The target was 5-carboxymethyl-2-hydroxymuconate isomerase from Comamonas, or possibly one domain of it. The site spanned two of its helices and their adjoining loops, and the binder was a 78-residue minibinder that met it with its second and third helices. Every structure and binding effect described here was computed, not measured.

Target sequence: MPHMYVEYTNNLQGLNEAALMEALNATVCGHPTVSDEADVKTRIAQVSHYRIGLNSAGRAFAHVELRLMAGRTAEVKKELSDRIAAVLKSVIPAQAGLEVQLSVDIVDMDKPSYFKGKL

Starting binder: SEEERRRRSSPSHLRALLRGYRQRYRGNRRLARALARVAAQNGPTEESEELQRAAREAAREDLREIRSLRRQLRRALQ

Computed backbone of the complex, before any changes:
Amino acid sequence: MPHMYVEYTNNLQGLNEAALMEALNATVCGHPTVSDEADVKTRIAQVSHYRIGLNSAGRAFAHVELRLMAGRTAEVKKELSDRIAAVLKSVIPAQAGLEVQLSVDIVDMDKPSYFKGKL
Amino acid sequence: SEEERRRRSSPSHLRALLRGYRQRYRGNRRLARALARVAAQNGPTEESEELQRAAREAAREDLREIRSLRRQLRRALQ
Repeated sequence: MPHMYVEYTNNLQGLNEAALMEALNATVCGHPTVSDEADVKTRIAQVSHYRIGLNSAGRAFAHVELRLMAGRTAEVKKELSDRIAAVLKSVIPAQAGLEVQLSVDIVDMDKPSYFKGKL
Repeated sequence: SEEERRRRSSPSHLRALLRGYRQRYRGNRRLARALARVAAQNGPTEESEELQRAAREAAREDLREIRSLRRQLRRALQ
């Protein structure tokens, strides 16, 4: 049950949020380990209060956390994080004078305590 | 094993594989389209062109697998 959480700093301008989320869902849904495309859920937030190291000037970040049920190998997780990173690099526009730092984290979820259902 | 081969050629197994490749195909097609829209808005980059090309190639491969699996399924149902 893949959940993606995207956060990026508000000094990152020109980011097409809809296109980013579409590309993120597409690349994850296209992965062999995703059994049902309808389970992939993504949300994005622009962060207005942040610090980056000891000096935030000229710095920005975009971070994706992908939460998955435990059981995938480290190799599979790395493949997924590489796919997400490629999307970030392809969609996020470069800005002169701004270092945009990108990161992706894969987090195992606890299958026995997870609820999935419909109304 | 012979039992494993029979299971892999069963209609239910082939249908499951077919569903998987159709989902992969849709994902790769949508990725290429999303990247094309970003390139139209922002101008292409080497990264976006490479990923778009890879997505289109992956979609073509998925389509070939879908066609192969449909043929196998037809054979299994005869």

Mutations refer to the binder. Each mutant was made from, and compared with, the baseline, meaning the best design up to that point.

## Q23->R

Q23->R gave a poorer predicted binder. The glutamine, in helix 2, had hydrogen-bonded to the backbone of target C29, V34 and E37 while resting against E37. Arginine bonded to the backbone of target V34 and S35 and lay along C29, S35 and E37. Glutamine's amide can both donate and accept hydrogen bonds, which may suit this exposed backbone better than a longer side chain that only donates.

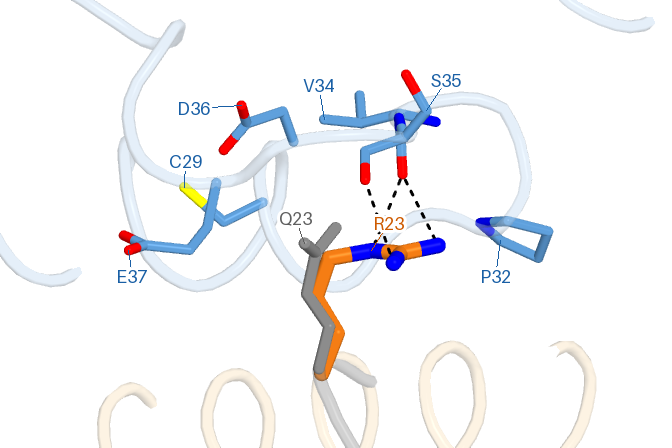
Q23->R beside target C29, V34, S35 and E37, with the old side chain gray, the new one orange and target residues blue. Throughout, dashed lines are the polar contacts of just the one model drawn; a bond that most other predictions lack is treated as absent in the text.

## L35->Y

With L35->Y, predicted affinity was much lower. The helix 2 leucine had only grazed target S90 and V91, and the mutant could not be placed reliably on the target. Tyrosine may have been too bulky, though no contacts were available to confirm this.

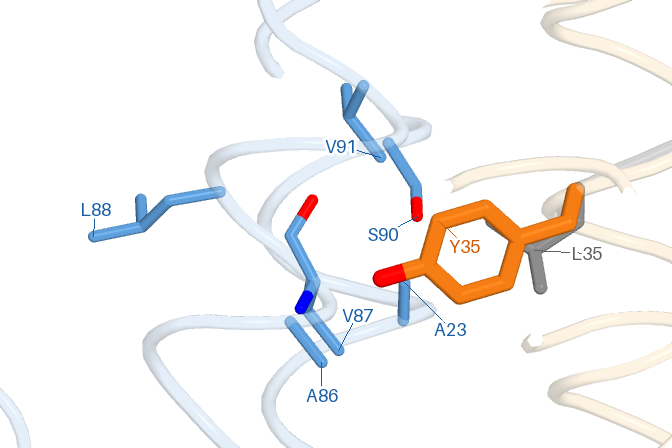
L35->Y laid onto the baseline pose, near target V87, S90 and V91.

## L51->E

L51->E was expected to reduce affinity. Leucine had packed from helix 3 against target A86 and V87, whereas glutamate only brushed A86 and S90. The hydrogen bond from binder E47's backbone to target S90 also disappeared. A charged group was probably a poor partner for this nonpolar patch.

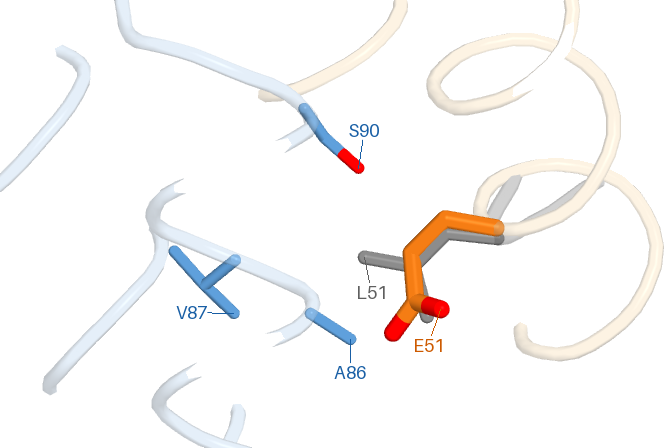
L51->E with target A86, V87 and S90.

## L51->F

L51->F was inferior by the score. The ring kept the contacts with target A86 and V87. Binder L31 gained a contact with target T27, and binder E47 traded its bond to S90 for packing against K89. These shifts suggest that the larger side chain disturbed the fit, so being hydrophobic was not enough.

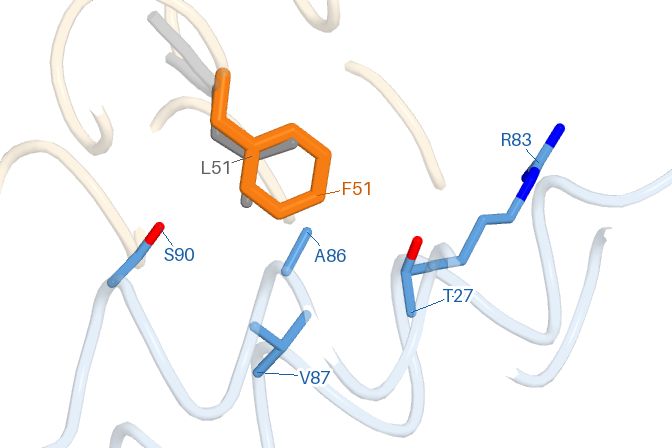
L51->F with target T27, A86, V87 and S90.

## R30->K

R30->K left predicted affinity about the same. Both side chains made only glancing contact from helix 2 with target E22 and A26, as might be expected of two long, positively charged residues.

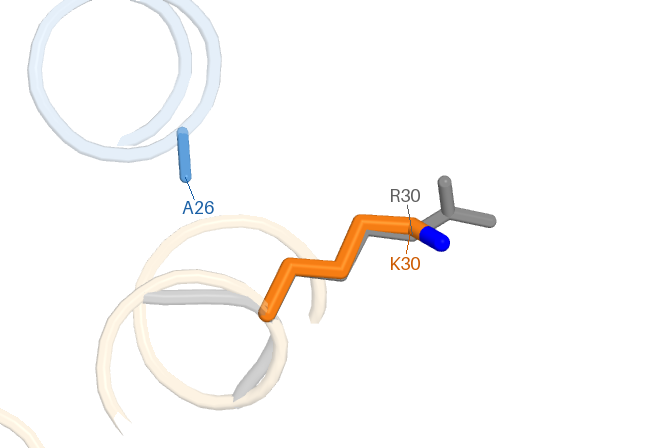
R30->K beside target A26.

## Q23->R and A34->L

Together, Q23->R and A34->L made a far poorer predicted binder. The model had no dependable pose to replace Q23's hydrogen bonds and the packing of binder A34, in helix 2, against target E22 and A23. Q23->R alone had cost less, so the leucine probably added harm in this combination, perhaps by crowding the target helix.

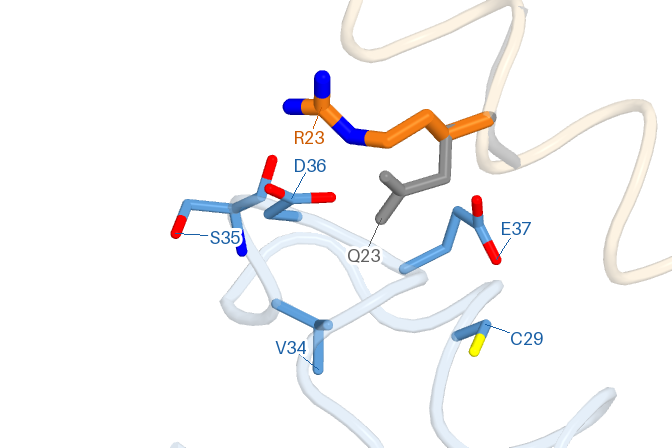
Q23->R laid onto the baseline pose, near target C29, V34, S35 and E37.

## R24->K and L31->H

Predicted affinity was much lower with R24->K and L31->H. In helix 2, R24 had skimmed target G30 and P32, and L31 had rested on target A23. The mutant's placement was uncertain. Putting a polar ring against alanine seemed the more disruptive change, but neither mutation was tested alone.

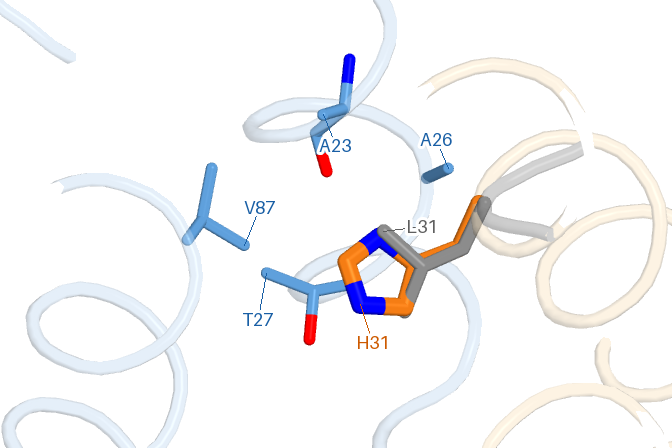
L31->H laid onto the baseline pose, near target A23, A26 and T27.

## Q23->Y and G27->F

The pair Q23->Y and G27->F was far inferior by the score. Aromatic rings replaced the hydrogen-bonding glutamine and a helix 2 glycine that lay just within reach of target A26. No trustworthy pose emerged. Lost hydrogen bonds, crowding or both could have been responsible.

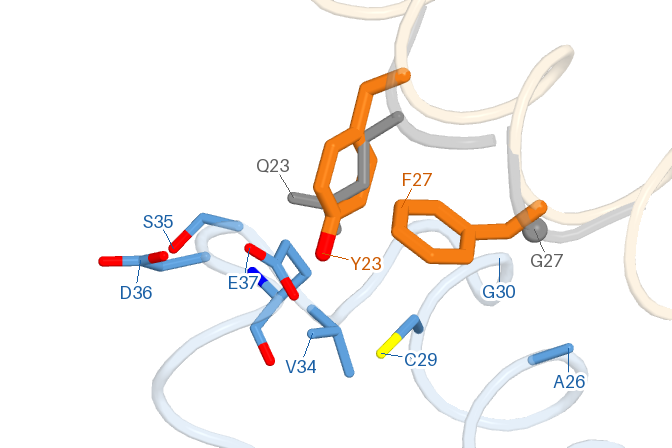
Q23->Y and G27->F with target A26, C29, V34 and E37.

## R26->D

R26->D was an essentially equal predicted binder. The helix 2 arginine had made faint contact with target E37, and aspartate had no consistent partner. Reversing the charge thus seemed to matter little here. Binder E47's bond to target S90 was lost as well, suggesting that it was dispensable.

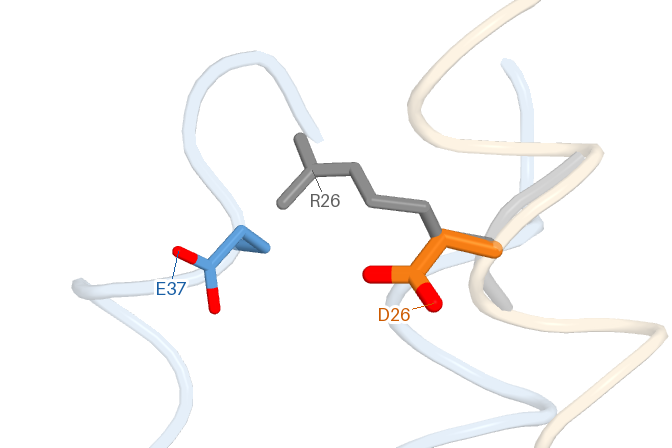
R26->D beside target E37.

## A34->Q and S48->L

Combining A34->Q with S48->L was expected to reduce affinity sharply. Both original residues were small and in direct contact, A34 with target E22 and A23, and S48, in helix 3, with target S90. The mutant could not be positioned with confidence. Either larger side chain might have pushed the surfaces apart.

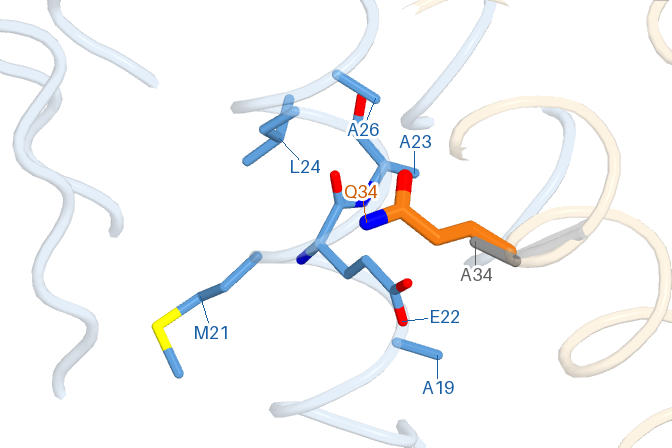
A34->Q laid onto the baseline pose, near target A19, E22 and A23.

## R37->L

R37->L made little difference to predicted affinity. The helix 2 arginine had formed a salt bridge with target E22, while leucine only grazed target N16 and A19. The bridge apparently contributed little, as is common for ion pairs exposed to water.

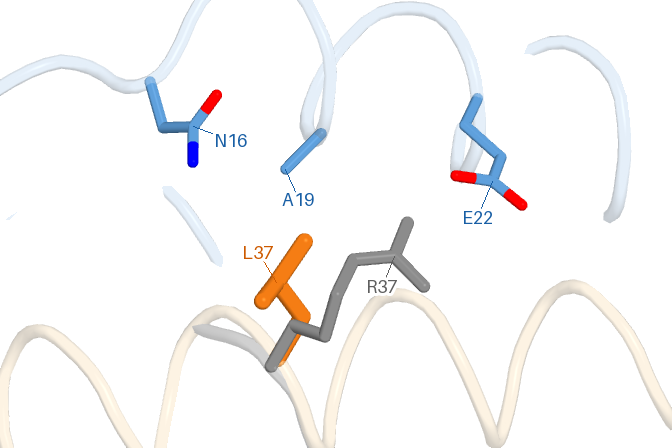
R37->L with target N16, A19 and E22.

## G27->F and N42->S

G27->F with N42->S produced a much poorer predicted binder. G27 had been in light contact with target A26, and N42, also in helix 2, with target G14, V91 and P93. The mutant's pose was unreliable. Since both mutants carrying F27 fared this way, the ring was a plausible cause, although it was never isolated.

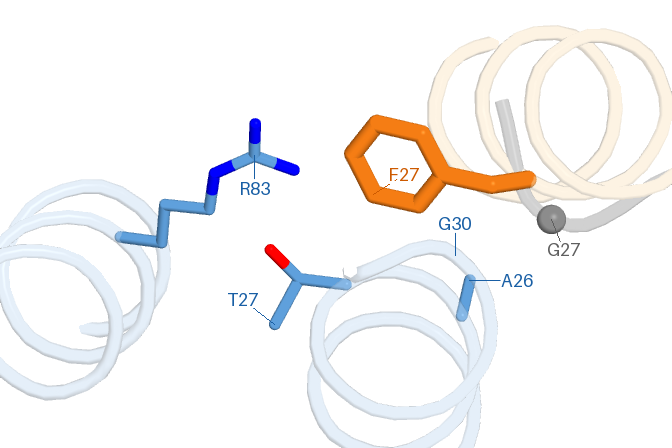
G27->F with target A26, T27 and G30.

## Q23->H

Q23->H was expected to reduce affinity greatly. Histidine bonded only to the backbone of target S35, giving up glutamine's bonds to target C29, V34 and E37. Binder Q41 gained packing against target N16, which did not compensate. As with arginine, another polar group seemed unable to reproduce the amide's reach and geometry.

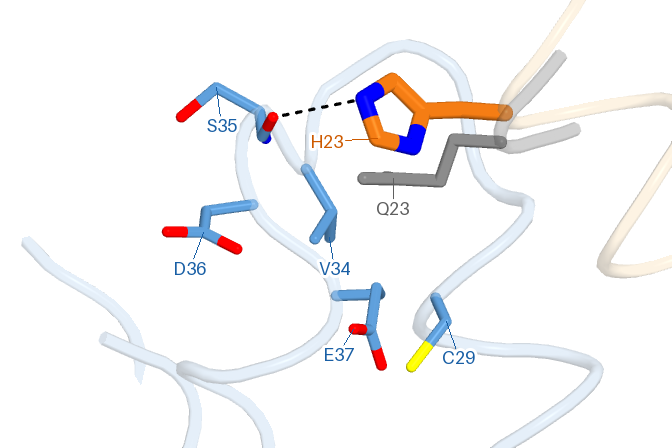
Q23->H with target C29, V34, S35 and E37.

## R30->I

R30->I gave a better predicted binder and became the baseline. Isoleucine packed against target E22 and A26, which arginine and lysine had only skimmed. Binder R24 also settled against target G30, and binder E47 against K89. A compact nonpolar group probably covered A26 and the aliphatic part of E22 better than a flexible charged one.

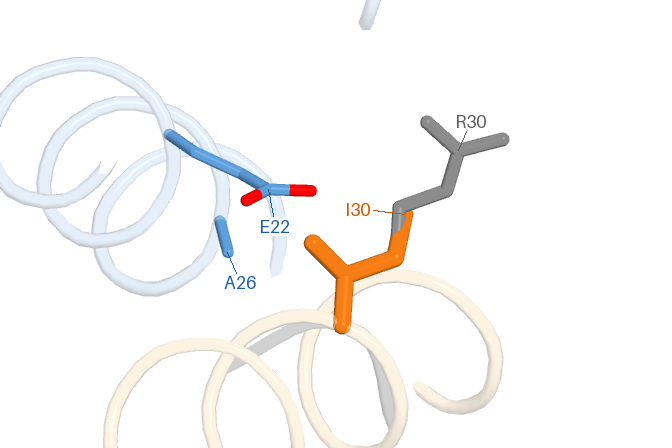
R30->I with target E22 and A26.

## L51->I

Against the new baseline, L51->I had lower predicted affinity. Isoleucine held on to target A86 but lost V87, and a new contact between binder L35 and target S90 did not make up for it. With glutamate and phenylalanine also falling short, this patch appeared to favor leucine's shape as well as its hydrophobicity.

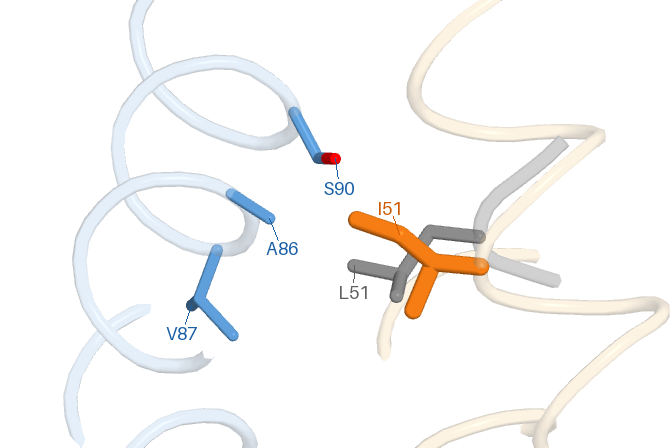
L51->I with target A86, V87 and S90.

## G27->A and A34->V

G27->A together with A34->V was expected to enhance affinity, and both were carried forward alongside I30. Binder A27 packed against target A26 and C29, where glycine had merely brushed A26. Binder V34 met target A19 and E22 instead of E22 and A23. Small nonpolar additions may have filled gaps that the larger residues tried at these positions overfilled, and alanine also favors a helix more than glycine does. The gain could not be assigned to either mutation alone.

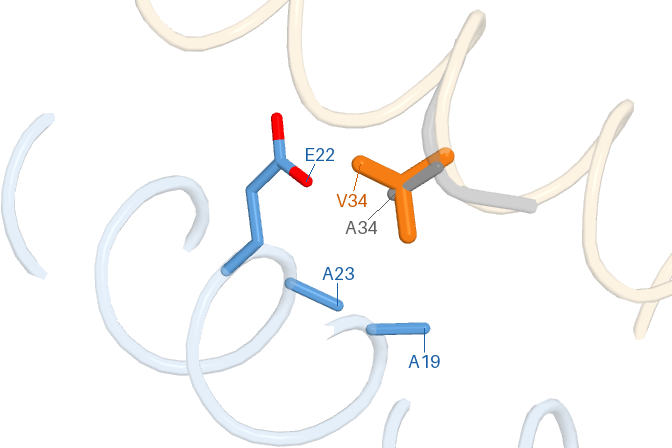
A34->V with target A19, E22 and A23.

## E47->P

E47->P was about level with the baseline by the score and was not kept. Proline, in helix 3, preserved the packing against target K89 and restored the backbone hydrogen bond to S90. Neither that bond nor glutamate's charge appeared decisive.

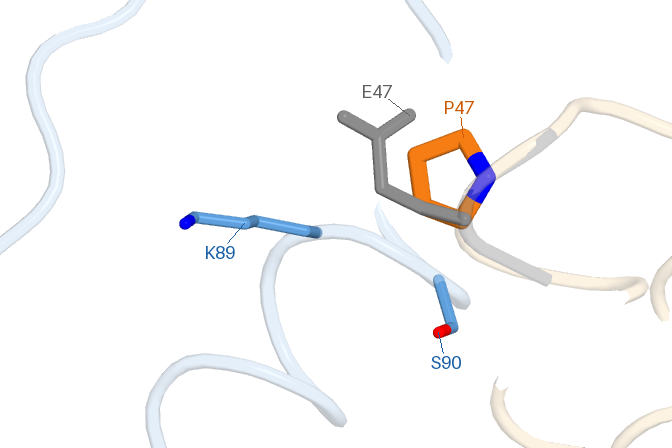
E47->P with target K89 and S90.

## The resulting design

The best design carried G27->A, R30->I and A34->V. It was a far better predicted binder than the start, and its interface was modelled with confidence.

Final binder: SEEERRRRSSPSHLRALLRGYRQRYRANRILARVLARVAAQNGPTEESEELQRAAREAAREDLREIRSLRRQLRRALQ

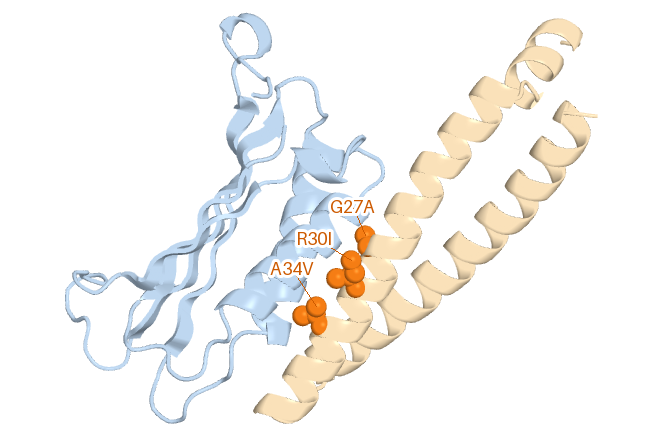
The whole final complex, with the target pale blue, the binder pale orange and side chains that differ from the start as orange spheres.

## What the target wanted

The predictions favored glutamine at binder position 23, bonding to the backbone of target C29, V34 and E37, and leucine at 51, covering target A86 and V87. Every replacement tried at either position lowered predicted affinity. Between them, the predictions favored small to medium nonpolar side chains from helix 2: A27, I30, L31 and V34 lay along the target helix from A19 to C29. Of these, only I30 was shown to help by itself.

Further contacts came from binder R24 with target G30, V38 with V91, and S48 with S90, while binder Q41 hydrogen-bonded to target N16 and N42 to the backbone of V91. None of these positions was mutated alone. Binder positions 26, 37 and 47 each tolerated a very different residue, so their charges seemed to offer little.

The changes to avoid were replacing Q23 or L51 and putting tyrosine at 35. Phenylalanine at 27, histidine at 31, leucine or glutamine at 34 and leucine at 48 were also suspect, though seen only in double mutants. Overall, the predictions favored a closer nonpolar fit made in small steps, with the glutamine's backbone hydrogen bonds left intact.